Mutations in a nanobody designed against UPF0102 protein CSA52_01955

The target, UPF0102 protein CSA52_01955 from Pseudomonadota, had the sequence: MRRKGQEAEGIAESFLIEAGLSPIKRNYYCKCGEIDLIMSDKESLVFVEVRFRNNTDHGTPLESITSSKQRKIIRAAKNYLTRYHLWDRQCRIDAIGIDKKKDGSLHFDWQKNAICE

The starting nanobody, numbered sequentially rather than by an antibody scheme, was: QVQLQESGGGLVQAGGSLRLSCAASERLSNIRLMGWFRQAPGREREFLAQILIGSGFTYYAESVKDRTTISRDNAKNTVYLEMNNLNADDTGIYFCAAVRRGDSINLRPFAYWGQGTQVTVSS

Modelled complex:
């Protein structure tokens, strides 16, 4: 599980860099939760939840994230902003799905602003 | 609209190698993702490898990753597939496919496909 998650995070990071985002940090941990990727999109700070989904999963990346998990992600994002004194930055929380299709290829489903308070 | 043309197929001896080319009708800077697939007689099309053109990140099917390389040459608008240690199970039609930049940022199945090139592995 953890090994697949790290591979998926690397793949997602590469896709987001390709889409124009800049990497800041992987795997931010705090007591209240975890952020898979922290990126920047020009002036905006982007917290990213990465979901690896095989060909049997359905729905959007957001639909696969429970309300409890969403709250933990929000808390972790606020913790990061507090710890690094970044409250004045524009920020958002995105979700990205990496779908391994039946033929084995990877498809991406990136939802900007997927998680809001 | 992206047109793709595969080349480099043909007859190959078992244990040998292949190097396929996929020439794109547009500059690779207009393409987000390219992939290679193959279809053996009587079987469904199988994913082999894909590359994110901008970053150069590569992803391979587990069954072939130890002997396969996908690469790109932006100057030639071409993506390559190299595969070593061929055996009879590698016989089939090999296709390249692409996702164009400017299409939805949420990637869908590959929209552009080449005609394919035949690879036949003899013993």
């Amino acid at each position: 599980m953890r090994r697949k998650g790290q591979e998926a995070e690397g793949i997602a990071e590469s896709f987001l860099i390709e889409a124009g985002l800049s990497p800041i940090k992987r795997n931010y941990y705090c007591k209240c939760g975890e952020i898979d990727l922290i990126m920047s999109d020009k002036e905006s700070l982007v917290f990213v939840e990465v979901r690896f989904r095989n060909n049997t999963d359905h729905g959007t990346p957001l639909e696969s994230i429970t309300s409890s998990k969403q709250r933990k992600i929000i808390r972790a994002a606020k913790n990061y902003l507090t710890r690094y004194h970044l409250w004045d930055r524009q920020c958002r929380i995105d979700a990205i799905g990496i779908d391994k299709k039946k033929d084995g290829s990877l498809h991406f489903d990136w939802q900007k602003n997927a998680i809001c308070e | 609209q992206v047109q793709l043309q595969e080349s480099g197929g043909g007859l190959v001896q078992a244990g040998g190698s292949l190097r396929l080319s996929c020439a794109a009708s547009e500059r690779l800077s207009n393409i987000r993702l390219m992939g290679w697939f193959r279809q053996a007689p009587g079987r469904e099309r199988e994913f082999l490898a894909q590359i994110l053109i901008g970053s150069g990140f590569t992803y391979y099917a587990e069954s072939v990753k130890d002997r396969t390389t996908i690469s790109r040459d932006n100057a030639k608008n071409t993506v390559y597939l190299e595969m070593n240690n061929l055996n009879a199970d590698d016989t089939g039609i090999y296709f390249c496919a692409a996702v164009r930049r400017g299409d939805s940022i949420n990637l869908r199945p590959f929209a552009y496909w080449g005609q394919g090139t035949q690879v036949t592995v003899s013993s």

The site comprised a helical face of the target, from Glu7 to Ala19, and the neighboring strands and loop from Lys100 to Trp110. Initially, the nanobody's CDR2 lay against the helix, its CDR3 ran along target residues 107 to 110, and its framework Phe47 met the loop at target Asp103. All structures, and all gains, losses and neutral effects described here, were computed rather than measured. Each round mutated the working design, the best nanobody up to that point, and was compared with it.

Round 1 introduced Leu33→Pro/Gly54→Pro. Leu33, in CDR1, only grazed target Leu106, while the backbone of Gly54, in CDR2, was hydrogen-bonded to target Glu18. Predicted binding was reduced, and the pair was dropped. The complex could not be modelled reliably. Proline restricts the backbone and lacks an amide hydrogen, which might have mattered at either position.

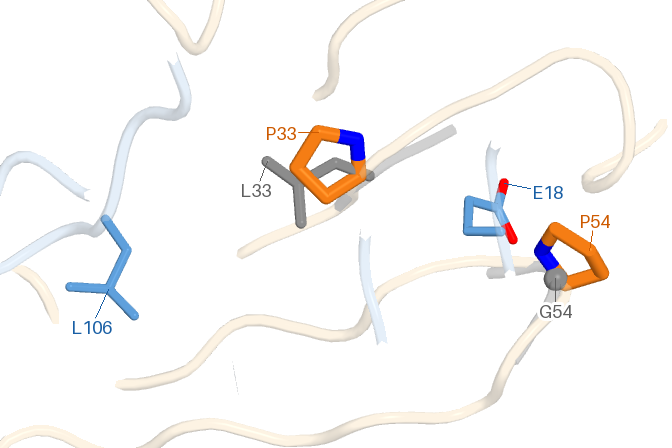
Leu33→Pro/Gly54→Pro laid onto the earlier pose near target Glu18 and Leu106, with old side chains gray, new ones orange and target residues blue. Throughout, dashed lines are the polar contacts of just the one model drawn; a bond that most other predictions lack is treated as absent in the text.

Round 2 tested Gly54→Pro alone, at the same backbone contact with target Glu18. This too was predicted to weaken binding and was discarded. Again no dependable pose emerged, plausibly because proline could not donate the hydrogen bond to the glutamate.

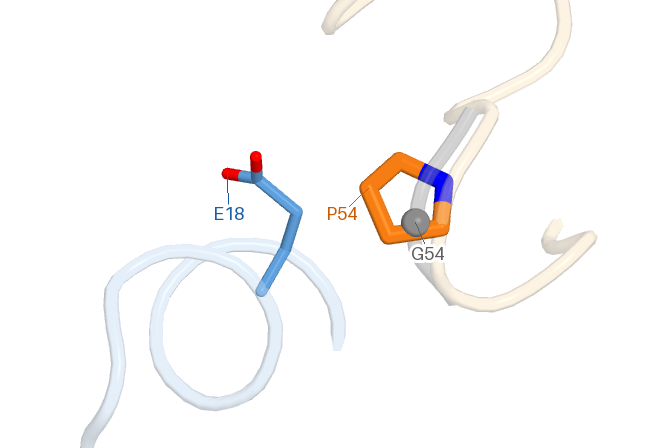
Gly54→Pro beside target Glu18.

In round 3, Tyr59→Trp enlarged a CDR2 residue that rested on target Leu106. Predicted binding was essentially unchanged, so tyrosine stayed. Tryptophan kept that packing and added a hydrogen bond to the backbone of target Gly104. However, nanobody Phe47 lost its backbone bond to target Asp103, and Gly54 and Ser55 lost theirs to target Glu18, which may have cancelled the gain.

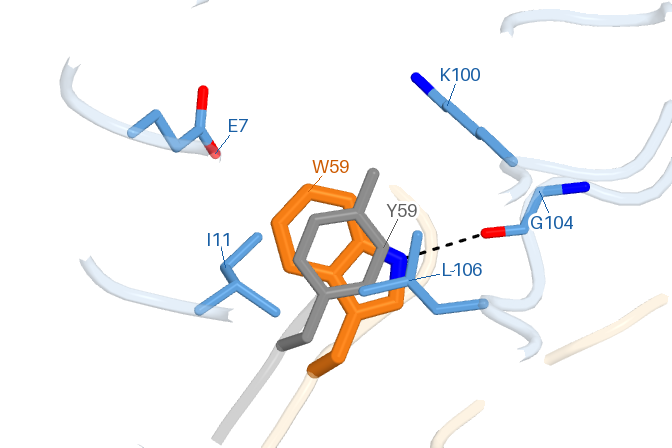
Tyr59→Trp with target Ile11, Gly104 and Leu106.

Round 4 made Gly54→Asp, placing an acid where the backbone bonded to target Glu18. The mutation was expected to hurt and was not kept. The nanobody's placement became uncertain. Repulsion between the carboxylates may have been more than this version of the interface could absorb.

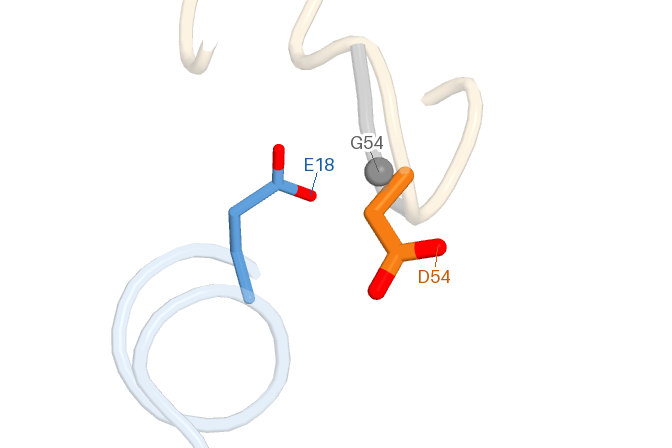
Gly54→Asp beside target Glu18.

Round 5, Tyr59→Ser, removed the ring that lay against target Leu106. Predicted binding was reduced, and the working design stood. No reliable pose was found. Since tryptophan had been tolerated, the position seemed to need a large side chain to cover the leucine.

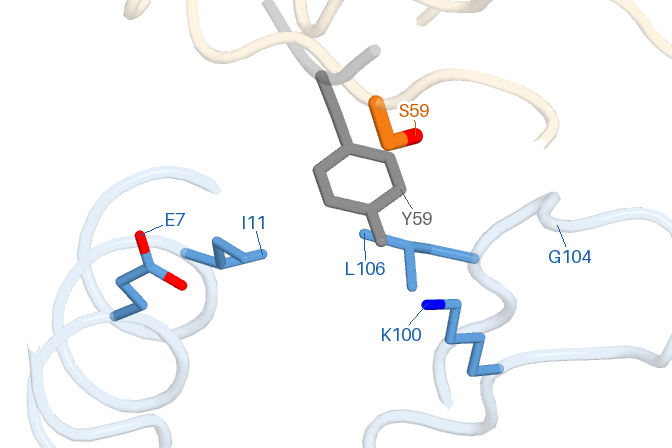
Tyr59→Ser with target Ile11 and Leu106.

Round 6 tested Phe110→Met in CDR3, where the phenylalanine made only marginal contact with target Ser105. It was predicted to weaken binding and was rejected. The modelled complex was uncertain, and so slight a contact did not explain the loss; the ring may instead have supported the nanobody's own loop.

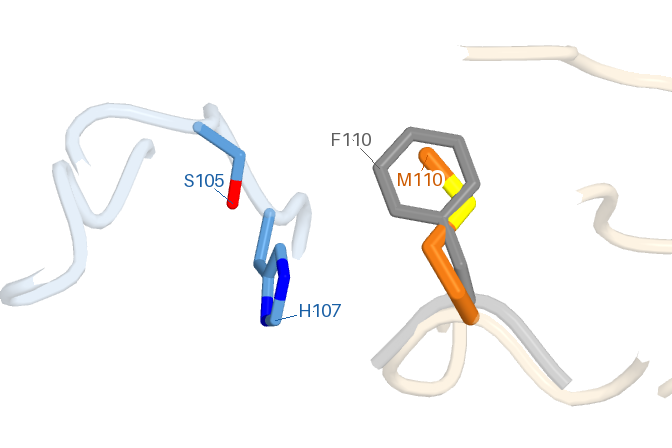
Phe110→Met near target Ser105 and His107.

In round 7, Arg32→Phe replaced a CDR1 residue that lay against target Glu18 without forming a salt bridge. Predicted binding was greatly improved, and the variant became the working design. The ring packed against target Phe15, Glu18 and Ala19. Elsewhere, nanobody Leu52 reached target Glu18, the Ser55 side chain hydrogen-bonded to it, and nanobody Ile105 took over from Leu107 in contacting target Phe15. Nanobody Gln50 lost its bond to the backbone of target Leu106. The nonpolar patch of Phe15 and Ala19 probably suited an aromatic ring better than a flexible, charged chain.

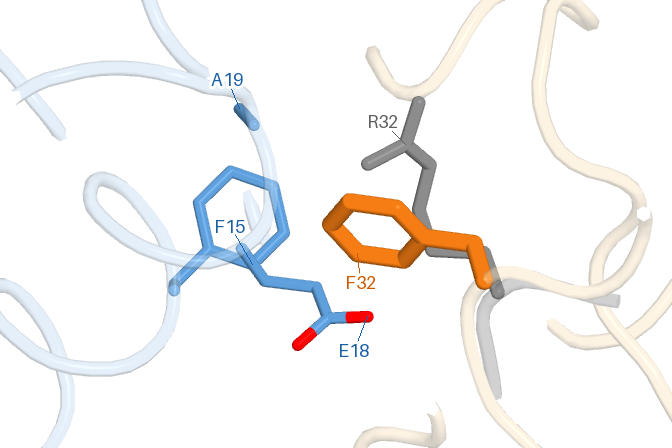
Arg32→Phe with target Phe15, Glu18 and Ala19.

Round 8 repeated Gly54→Asp with Phe32 in place, the glycine backbone still bonded to target Glu18. This time predicted binding was about the same, and glycine was retained. Aspartate preserved the backbone bond and packed against Glu18, and the backbone of nanobody Ile53 also bonded to that residue. These additions may have offset the closeness of like charges in an interface now steadied by Phe32.

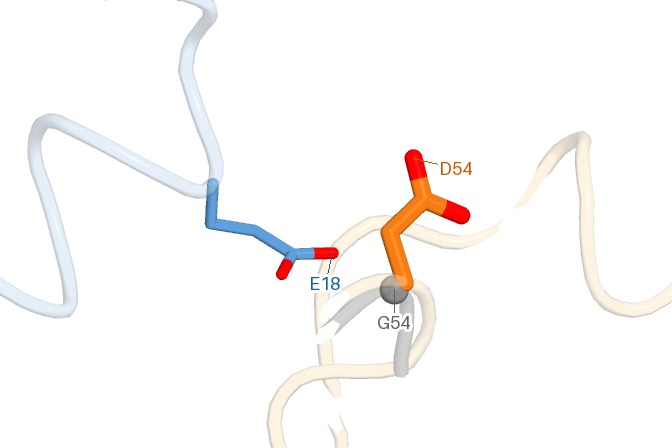
Gly54→Asp next to target Glu18.

Round 9 combined Gly54→Asp/Arg101→Pro. Both original residues engaged target Glu18, Gly54 through its backbone and Arg101, in CDR3, through a salt bridge and a hydrogen bond to the glutamate's backbone. The pair was expected to hurt badly and was discarded. It gave no trustworthy pose. Because Asp54 alone had been neutral, the likelier cause was Pro101, possibly worsened by having two acids together without the arginine's countercharge.

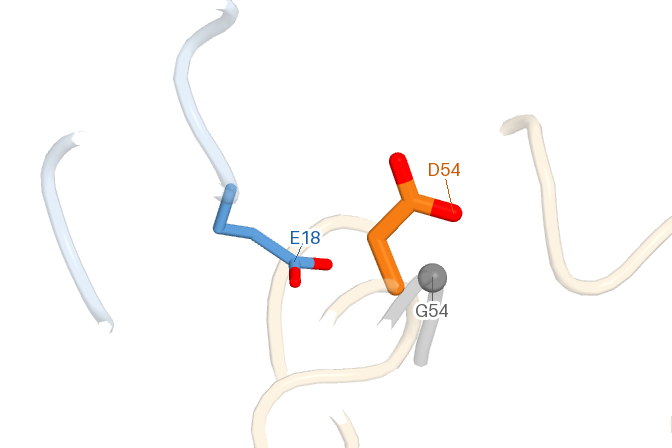
Gly54→Asp, from the double mutant, beside target Glu18.

Round 10 introduced Pro109→Gly in CDR3, where the proline by then only brushed target His107. The mutation was predicted to strengthen binding and was carried forward. Glycine made equally little contact, so the contacts did not account for the gain. A freer backbone may have let the loop settle more comfortably.

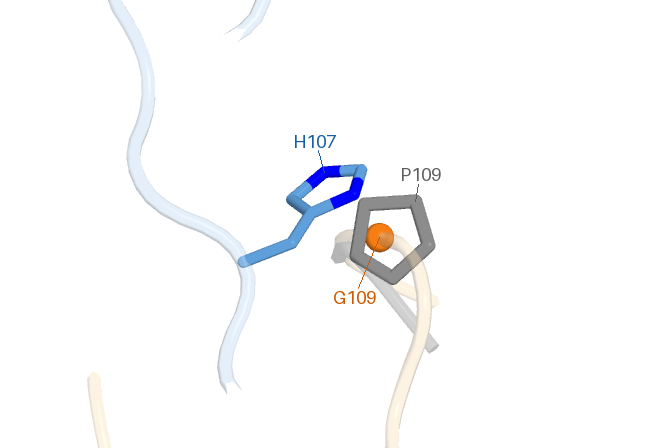
Pro109→Gly near target His107.

Round 11 tested Gly54→Arg/Arg101→Met, moving the positive charge between two positions that bonded to target Glu18. Predicted binding was sharply reduced, and neither mutation was kept. Arg54 retained the backbone bond and lay against Glu18 but formed no salt bridge, while Met101 made no persistent contact. New backbone bonds from nanobody Ile53 to target Glu18 and from nanobody Leu107 to target His107 did not compensate. The mutations were not separated, but a nearby arginine apparently could not substitute for Arg101.

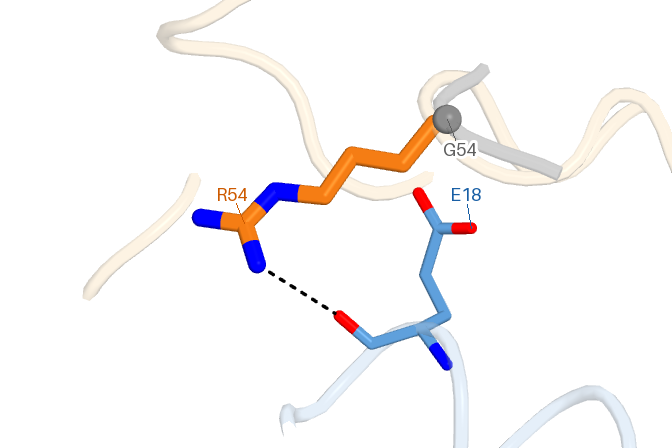
Gly54→Arg, from the double mutant, beside target Glu18.

In round 12, Arg101→Leu alone replaced the side chain that formed the salt bridge and hydrogen bond with target Glu18. It was predicted to weaken binding severely and was rejected. The nanobody could not be placed with confidence. Leucine can make neither interaction, and this single mutation supported the inference that losing the arginine had driven the declines in rounds 9 and 11.

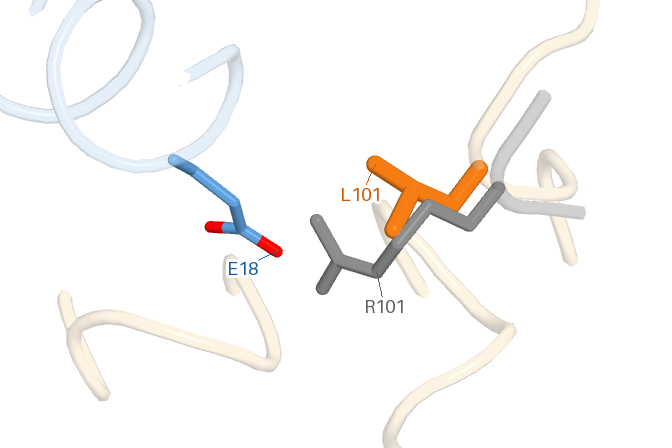
Arg101→Leu beside target Glu18.

Round 13 made Asn106→Leu in CDR3, where the asparagine hydrogen-bonded to the backbone of target Trp110. A large reduction in predicted binding followed, so asparagine stayed. Leucine packed against target Phe108, Asp109 and Trp110, and its backbone bonded to target His107, but the bond to Trp110 was gone. Broader packing seemed a poor exchange for a polar group matched to the strand's exposed backbone.

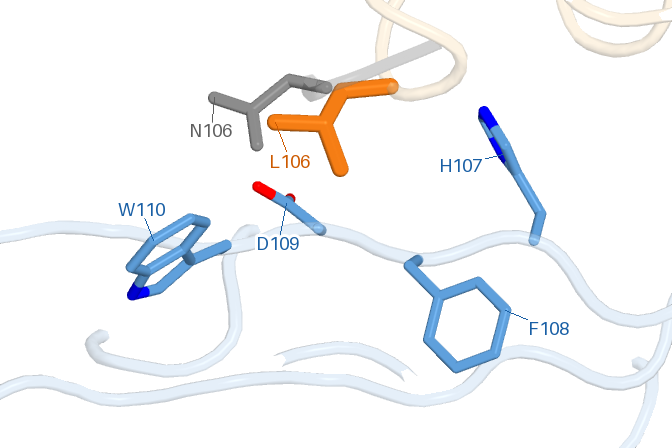
Asn106→Leu with target His107, Phe108, Asp109 and Trp110.

Round 14 paired Leu33→Val/Arg101→Pro. Leu33 had no lasting contact with the target, whereas Arg101 held target Glu18. The combination was expected to hurt considerably and was dropped. No convincing pose was obtained. Loss of the arginine was a sufficient explanation, leaving the effect of valine unknown.

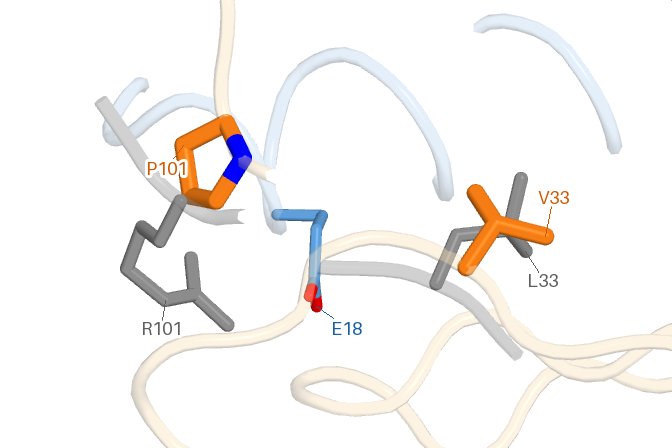
Leu33→Val/Arg101→Pro with target Glu18.

Round 15 introduced Ile53→Lys/Asn106→Lys. Ile53, in CDR2, scarcely reached target Glu18, and Asn106 bonded to the backbone of target Trp110. Predicted binding was much reduced, and the working design was kept. The pose was unresolved, despite acidic target residues near both lysines. Loss of the asparagine's bond would fit round 13, although Lys53 may also have contributed.

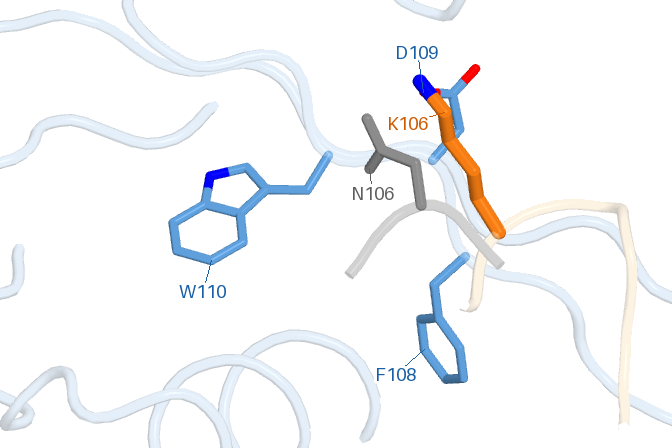
Asn106→Lys, from the double mutant, laid onto the earlier pose near target Phe108, Asp109 and Trp110.

Round 16 tested Leu52→Phe/Ser55→Asn in CDR2. Leu52 rested on target Ser14 and Glu18, and Ser55 bonded to Glu18 through both backbone and side chain. Together the mutations were predicted to strengthen binding, and both entered the working design. Phe52 kept the leucine's contacts and extended to target Phe15 and Phe108. Asn55 preserved the bonds to Glu18, added one to the backbone of target Ser14 and packed against target Ile17. Better filling between helix and strand and the extra hydrogen bond could each have helped, but neither mutation was tested alone.

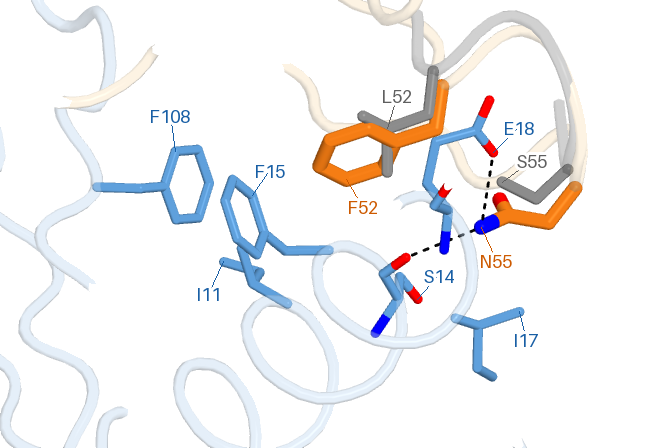
Leu52→Phe/Ser55→Asn with target Ser14, Phe15, Ile17, Glu18 and Phe108.

In round 17, Phe57→Tyr added a hydroxyl to a CDR2 ring lying on target Gly10, Ile11 and Ser14. Predicted binding was effectively unchanged, and phenylalanine remained. Tyrosine covered the same residues and gained no hydrogen bond, suggesting that the ring itself was what mattered.

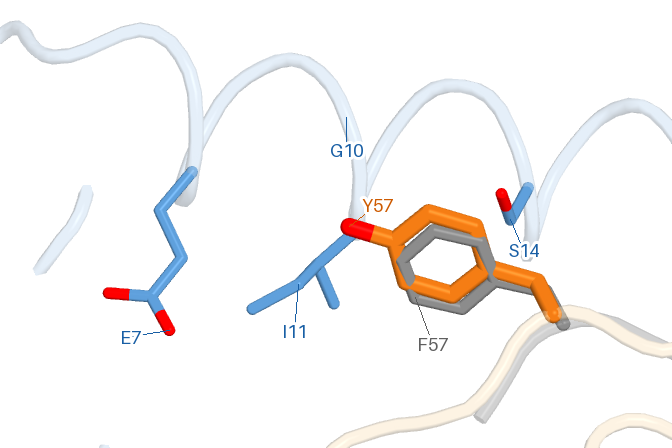
Phe57→Tyr with target Gly10, Ile11 and Ser14.

Round 18 combined Phe32→Met/Leu107→Ala. Phe32 covered target Phe15, Glu18 and Ala19, while Leu107, in CDR3, only skimmed target His107. The pair was predicted to weaken binding greatly and was not adopted. Met32 still touched Phe15 and Glu18 but no longer Ala19, and Ala107 formed a backbone bond to His107. Losing the ring would fit round 7, but a cost from shortening Leu107 could not be excluded.

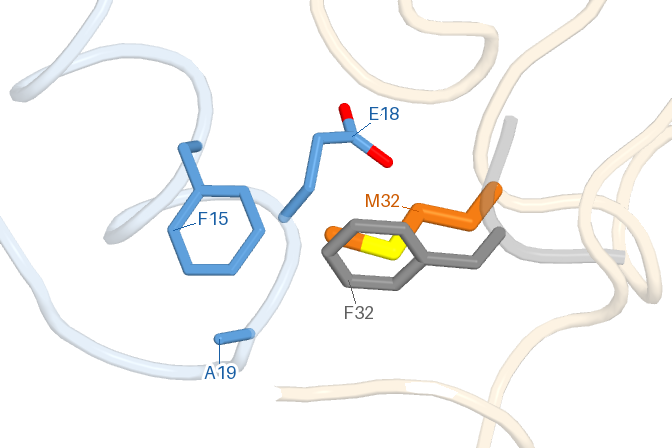
Phe32→Met, from the double mutant, with target Phe15, Glu18 and Ala19.

The best design overall came from round 16 and carried Arg32→Phe/Leu52→Phe/Ser55→Asn/Pro109→Gly. Its interface was modelled with confidence, and its predicted binding was greatly improved over the start. Its sequence was: QVQLQESGGGLVQAGGSLRLSCAASERLSNIFLMGWFRQAPGREREFLAQIFIGNGFTYYAESVKDRTTISRDNAKNTVYLEMNNLNADDTGIYFCAAVRRGDSINLRGFAYWGQGTQVTVSS

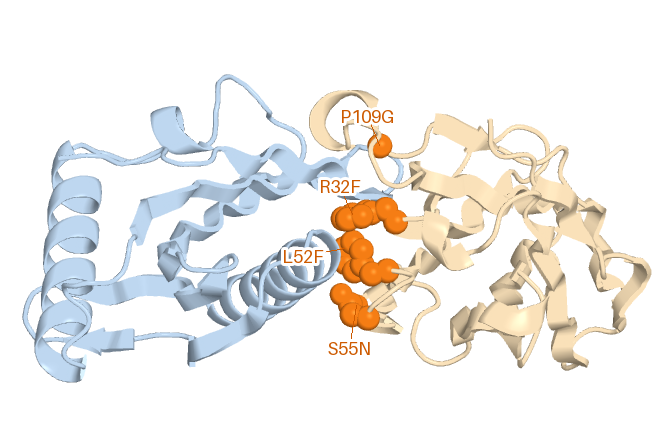
The final complex, with the target pale blue, the nanobody pale orange and side chains differing from the start as orange spheres.

The predictions favored a binder that surrounded target Glu18 with polar partners and covered the adjacent helix with rings. Glu18 was best served by nanobody Arg101, a free backbone amide at 54 and a small polar side chain at 55. Phenylalanine at 32, over target Phe15 and Ala19, gave the largest predicted gain, and Phe52, introduced with Asn55, spanned target Phe15 and Phe108. Aromatic side chains also suited position 57, over target Gly10, Ile11 and Ser14, and position 59, over target Leu106. Along the strands and loop, the favored design kept the hydrogen bond from nanobody Asn106 to the backbone of target Trp110 and the backbone pairing of nanobody Phe47 with target Asp103. Within CDR3, glycine was preferred to proline at 109, and phenylalanine to methionine at 110.

The predictions argued against replacing Arg101 or Asn106, even in exchange for more packing, against shrinking Tyr59 to serine, and against proline at 54. Aspartate at 54 was at best neutral.